# Fitting a minibinder to the sheet of a NifU-like protein

A tyrosine sits in the middle of this binding site, with a strand of the binder against it and a binder helix alongside. It belongs to the target, the NIF system FeS cluster assembly NifU N-terminal domain-containing protein from unclassified Candidatus Rokubacteria.

Target sequence: MMREPDGVGEGEYPECMDLARVYLRVRRGRVVEARFQSYGCGPTIATSSAGTELITGAPLEELVELSSARVERAVGGLPEDRAHAAEVVSAAIRAAARDALGRMGRT

Starting 84-residue minibinder: SKREILDILDEFEEADDYTAEKFAELAEKLKSLGEVIVEEDGDAYIIKYKGKQFALNVDEEDNPENKEFGKKIIKRAKKFVESQ

Folding the sequences together gives this model.
Amino acid sequence: MMREPDGVGEGEYPECMDLARVYLRVRRGRVVEARFQSYGCGPTIATSSAGTELITGAPLEELVELSSARVERAVGGLPEDRAHAAEVVSAAIRAAARDALGRMGRT
Amino acid sequence: SKREILDILDEFEEADDYTAEKFAELAEKLKSLGEVIVEEDGDAYIIKYKGKQFALNVDEEDNPENKEFGKKIIKRAKKFVESQ
């Protein structure tokens, strides 16, 4: 959770009930701080942490299109039956980036 | 016990605010039961029970969006505990 975030996004994988929320602080169009809240299995938590490191310093325009494959690589790979963790986290990041752009008057 | 875990989660779900202090209280109560593992990872508490876990970032201030999402997490945790 983050005081006065510039963007907030959520990702969910209903089949496994996994959930992630991303909070962004943005300066000059780049993420300067990212935080997560999440629920799920161990891989989902680890992927949330790796996702925070991946996106710090990145421009918002890049994050709007962030693929689950990029997140999966950031955590060092995931077993096939755990790939949903990367989808949950990447979906949250994309949503947070869109939210941040919308708050800035960009879309 | 399962009942004690559920009672604590119920209390937290009914809380007025979801501040960092409130999350720390939840973590301490669950840890005291000995069946729940609580770890810190940077700004987050990681709470583990029987193969499921959730992470709550710690912040000193109340945030209305945190309340809504915190309730979602607690509901998911309760559903899992009930199924055990």

That tyrosine is target Y39. The binder's strand 3 makes backbone hydrogen bonds to its neighbors, target S38 and G40, while the binder's helix 3 lies across the target's sheet. All structures and binding outcomes here are computed, with nothing measured in the lab.

Each design mutates the best design so far. Residues belong to the binder unless marked as the target's.

## Design 1: F23Y + E61N + N66D + R76P

R76, in helix 3, forms a salt bridge with target E12 and rests on target M17, L19 and Y39. E61 and N66 only graze the target, and F23 makes no lasting contact. The predicted outcome is a decline in binding, so the starting design stays.

The variant cannot be placed reliably. Proline lacks the backbone NH a helix needs, making R76P the likeliest suspect.

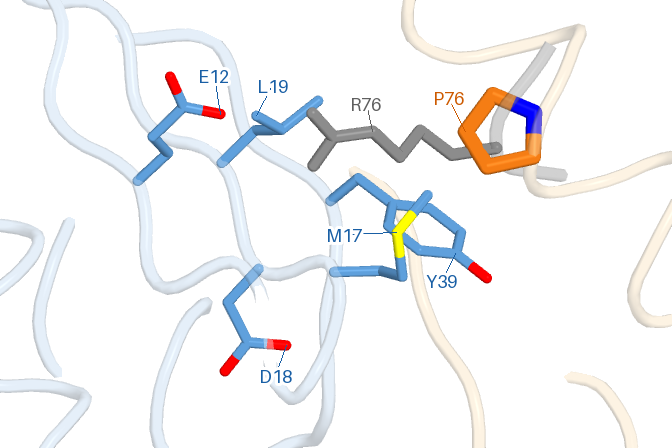
R76P beside target E12, M17 and Y39, with the old side chain gray, the new one orange and target residues blue. The close-ups each come from a single predicted structure, whose polar contacts are dashed; the text counts only contacts that most of the models share.

## Design 2: Q53A + N66D + I73M

Q53, in strand 3, pairs with the backbone of target G40 and touches target C41, G42 and I45. In helix 3, N66 brushes target R21 and Y23, and I73 covers target Q37, S38 and Y39. For this variant, predicted binding strength grows, and all three mutations are carried forward.

A53 keeps the backbone bond and target I45, and M73 covers the same patch as isoleucine. D66 gains a salt bridge to target R21 and a hydrogen bond to target Y23. A carboxylate plausibly suits those partners, though its contribution is not isolated.

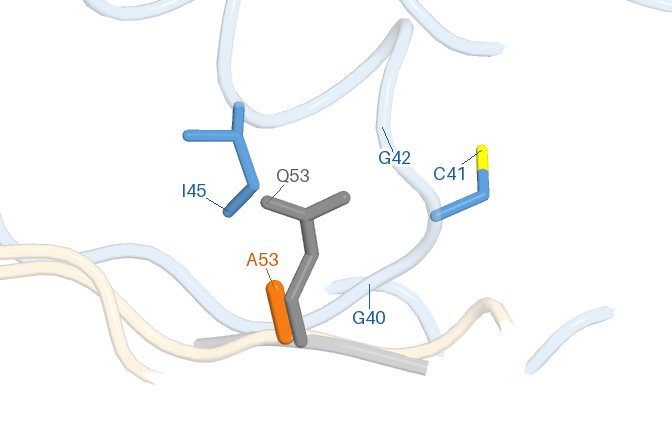
Q53A beside target G40, C41, G42 and I45.

## Design 3: A53E + D66L

A53 lies against target I45, while D66 bonds to target R21 and Y23. The takeaway is that modelled binding deteriorates, and design 2 stays.

No dependable complex emerges. Glutamate may be unwelcome beside a hydrophobic isoleucine, and leucine cannot reproduce aspartate's polar bonds.

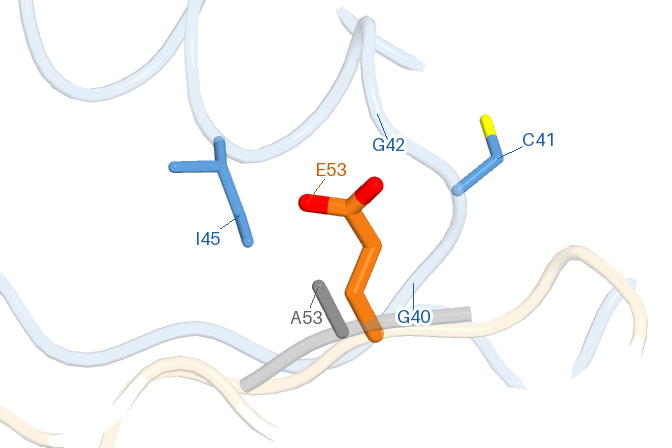
A53E near target G40 and I45.

## Design 4: G51L + F54A + F69L

Loop residue G51 skims target G40 to G42, F54 leans on target Y39, and F69 spans target E10, L19, A20, R21 and Q37. This variant is predicted to engage the target far less strongly than design 2 and is dropped.

Its position is uncertain. Removing two aromatic rings probably hollows out the interface, and the loop may also need glycine's flexibility.

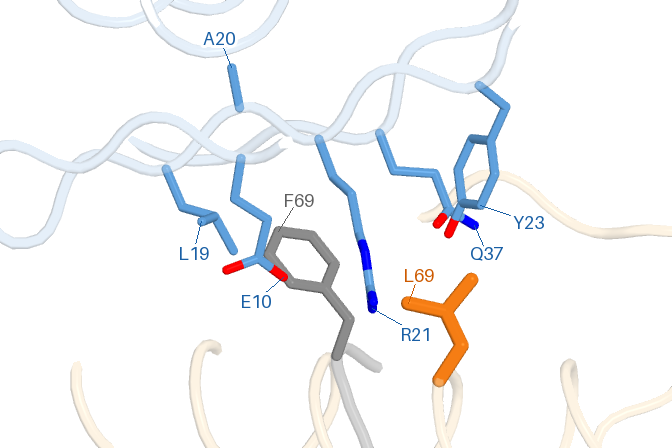
F69L among target E10, L19, R21 and Q37.

## Design 5: L56F + A77M

L56, in strand 3, meets target Q37, and A77, in helix 3, scarcely reaches target Y39. With both mutations present, the binder's hold is expected to tighten. This becomes the best design so far.

F56 still meets target Q37, while M77 now nestles against target Y39. Elsewhere, F23 reaches target M1 and N57 bonds to the backbone of target F36. The larger hydrophobic side chains probably fill spare room.

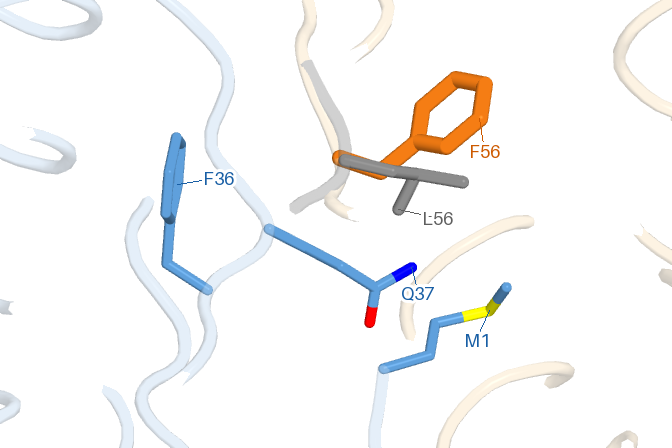
L56F near target F36 and Q37.

## Design 6: D66L + M73V + M77A

D66 hydrogen-bonds to target Y23, M73 covers target Q37 to Y39, and M77 adjoins target Y39. If these mutations go ahead, design 5 remains the better predicted binder.

L66 retains only target M1, V73 retains only target Y39, and A77 hardly reaches that ring. Thinner packing and the missing hydrogen bond could both contribute.

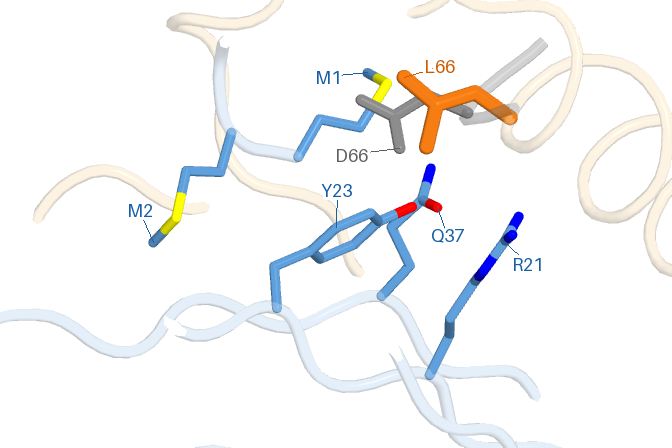
D66L beside target M1, R21 and Y23.

## Design 7: A53K + N63M + D66K + F69V

A53 touches target I45, N63 bonds to the backbone of target M2, D66 bonds to target Y23, and F69 lies across the sheet. The computed outcome is a large decline, leaving design 5 in place.

There is no trustworthy arrangement to inspect. K66 might repel target R21, and valine offers less surface than phenylalanine while suiting helices poorly.

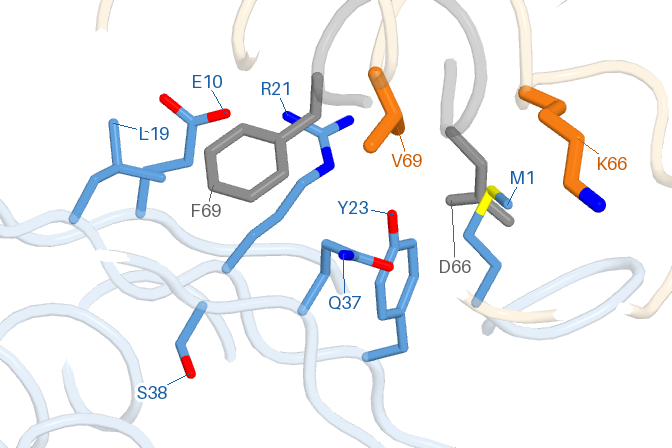
F69V + D66K near target L19, R21 and Y23.

## Design 8: K72Q + M73Q

K72 forms a salt bridge with target E10 and touches target L19, while M73 rests on target Q37 to Y39. For this variant, predicted binding strength shrinks sharply, and neither mutation is kept.

The binder finds no reliable position. Glutamine removes a positive charge at 72 and puts a polar amide into the packing at 73, and either could be costly.

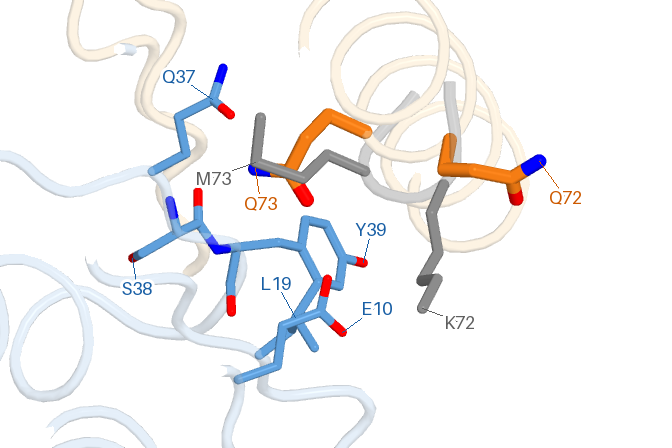
K72Q + M73Q beside target E10, Q37 and Y39.

## Design 9: F54M + E65D + D66H

F54 contacts target Y39, E65 pairs with target R21, and D66 meets target M1 and Y23. Here the takeaway is that modelled binding holds about steady, so design 5 stays.

M54 preserves the packing and D65 the salt bridge, which may explain the tolerance. H66 rests on target Y23 without hydrogen-bonding, suggesting that this bond is dispensable here.

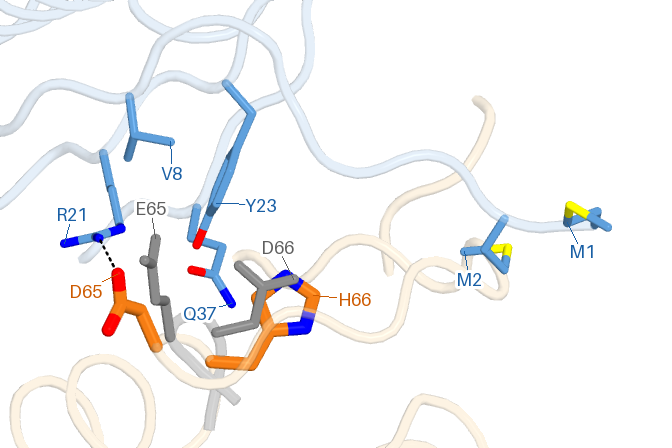
E65D + D66H beside target R21 and Y23.

## Design 10: F54M + D62P + K72R + R76N

F54 touches target Y39, and loop residue D62 has no stable partner. K72 and R76 form salt bridges with target E10 and E12, respectively. The variant is predicted to engage the target more strongly than design 5, and all four mutations are kept.

R72 now bridges both glutamates, as its broad guanidinium group allows. N76 gives up target E12 but retains the hydrogen bonds to target M17 and Y39. M54 stays on target Y39, and P62 reaches target M1. R72 may free position 76 to be shorter, while proline may steady the loop.

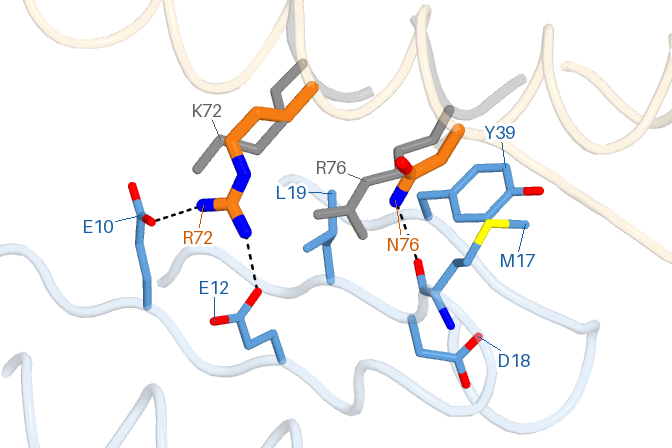
K72R + R76N beside target E10, E12, M17 and Y39.

## Design 11: F56E + F69N + K79A

F56 lies on target Q37, F69 covers the patch around target L19, and K79 touches target M17. With these mutations present, the hold is expected to loosen greatly. Design 10 stays.

The complex is too uncertain to read, but replacing two aromatic rings with polar groups probably strips away hydrophobic packing.

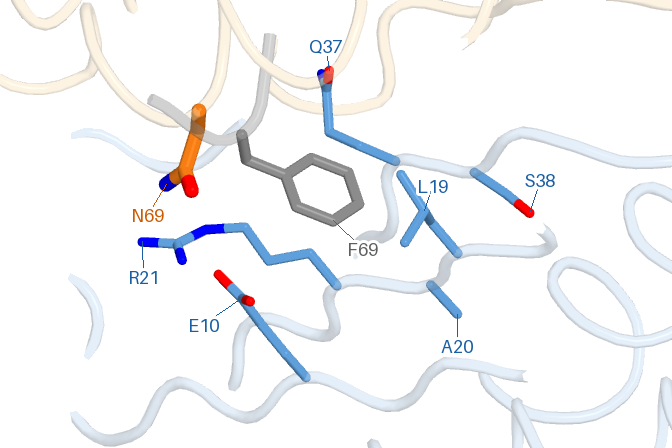
F69N, with the variant laid onto the earlier design's pose, near target L19, R21 and Q37.

## Design 12: A53Q + N76R + M77A

These mutations restore starting residues where A53 touches target I45, N76 bonds to target M17 and Y39, and M77 leans on target Y39. If they go ahead, design 10 is still the better binder by prediction.

Q53 adds contact with target G42 and R76 regains target E12, but A77 nearly loses target Y39. Design 6 shares M77A and also declines, hinting that this packing matters more than an extra salt bridge.

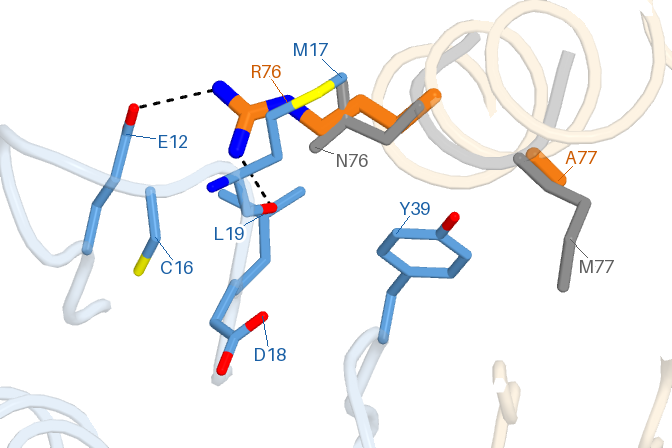
N76R + M77A near target E12, M17 and Y39.

## Design 13: K52M + M54K + F56M + R72P

Along strand 3, K52 and M54 touch target Y39 and F56 touches target Q37. R72 pairs with target E10 and E12. The predicted outcome is a steep decline, and design 10 stays.

No credible placement results. Proline removes the charge at 72 and probably distorts helix 3, while K54 may force a charge into hydrophobic packing.

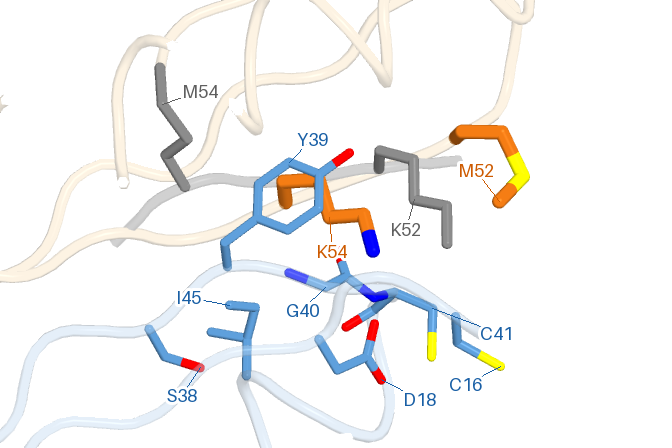
K52M + M54K, with the variant laid onto the earlier design's pose, near target D18 and Y39.

## Design 14: N57A + E65Q

N57, in strand 3, hydrogen-bonds to the backbone of target M1, and E65 forms a salt bridge with target R21. For this variant, computed binding strength shrinks greatly, so both mutations are discarded.

The binder shifts. A57 now pairs with target S38 and A55 with target G40, a slip of two residues along the strand, and Q65 has no steady partner. Alanine at 57 may create a competing strand register just as the lost salt bridge weakens the original one.

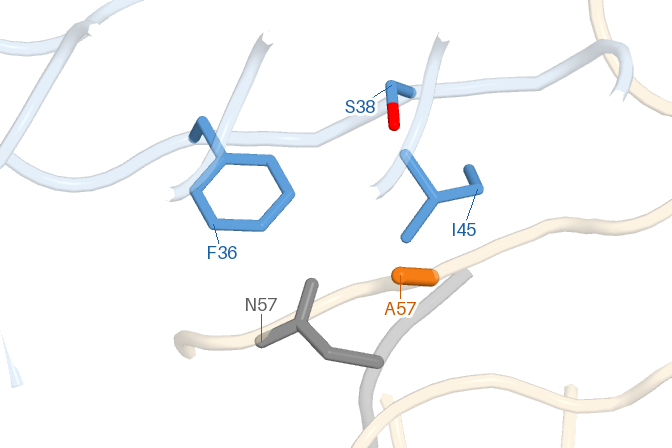
N57A, with the old binder laid onto the new pose, near target F36, S38 and I45.

## Design 15: E65Y + F69A + F80H

E65 pairs with target R21, F69 spreads over the sheet, and F80 grazes target Y39. The takeaway is that predicted binding deteriorates, and design 10 stays.

Y65 only brushes target R21, A69 keeps that arginine alone, and H80 remains marginal. The lost ring and salt bridge are likely causes. This decline is milder than the others involving F69, so their accompanying mutations may matter too.

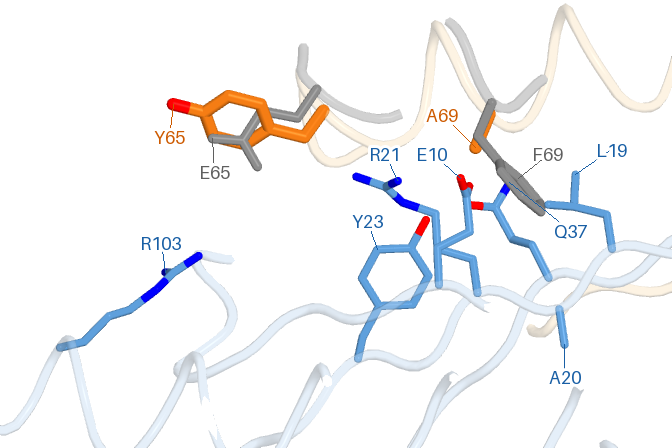
E65Y + F69A beside target E10, L19 and R21.

## Design 16: D17N + F23R + E65S

Loop residue D17 has no consistent contact, F23 in helix 2 touches target M1, and E65 pairs with target R21. This variant is predicted to engage the target more strongly than design 10 and replaces it.

N17 still lacks a partner, R23 keeps target M1, and S65 hydrogen-bonds to target R21, so a salt bridge there appears optional. Elsewhere, I46 regains target I45. These modest contact changes do not clearly explain the gain.

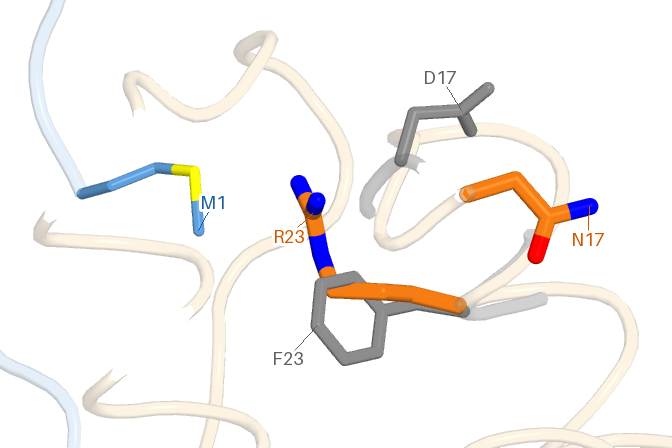
D17N + F23R, shown with target M1.

## Design 17: A53Q + F56L + S65D + M77F

A53 touches target I45, F56 meets target Q37, S65 bonds to target R21, and M77 rests on target Y39. With these mutations present, the hold is expected to loosen markedly, and they are dropped.

Q53 keeps its backbone bond and F77 still contacts target Y39, but L56 and D65 barely reach their partners, and I46 loses target I45. Several small losses may add up.

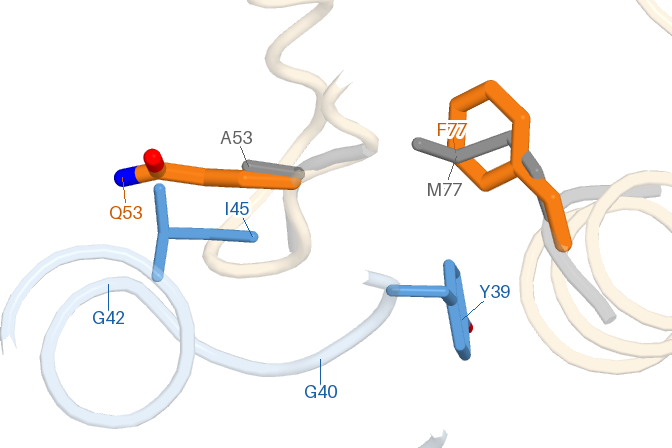
A53Q + M77F near target Y39, G40 and I45.

## What this target wants from a binder

Design 16 is the overall best, with a confidently modelled interface and far better predicted binding than the start. It carries D17N + F23R + Q53A + F54M + L56F + D62P + E65S + N66D + K72R + I73M + R76N + A77M.

Final sequence: SKREILDILDEFEEADNYTAEKRAELAEKLKSLGEVIVEEDGDAYIIKYKGKAMAFNVDEEPNPSDKEFGKRMIKNMKKFVESQ

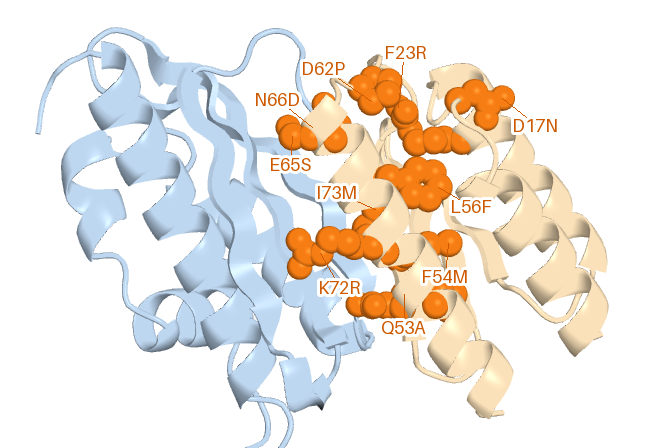
The final complex, with the target pale blue, the binder pale orange and side chains that differ from the start as orange spheres.

Because the mutations come in groups, preferences at single positions are inferences. The predictions favor a strand that pairs with target G40 and S38 through A53 and A55, whose small side chains meet target I45, with N57 possibly protecting the register. They favor substantial hydrophobic side chains at the center: methionines at 54, 73 and 77 around target Y39, F56 on target Q37, and F69 across the sheet.

At the rim, they favor matched polar partners: R72 for target E10 and E12, N76 for the backbone of target M17, S65 for target R21, and D66 for target R21 and Y23, though histidine is tolerated at 66. They disfavor proline in helix 3, longer side chains at 53, leucine or lysine at 66, and smaller or polar replacements in the hydrophobic center.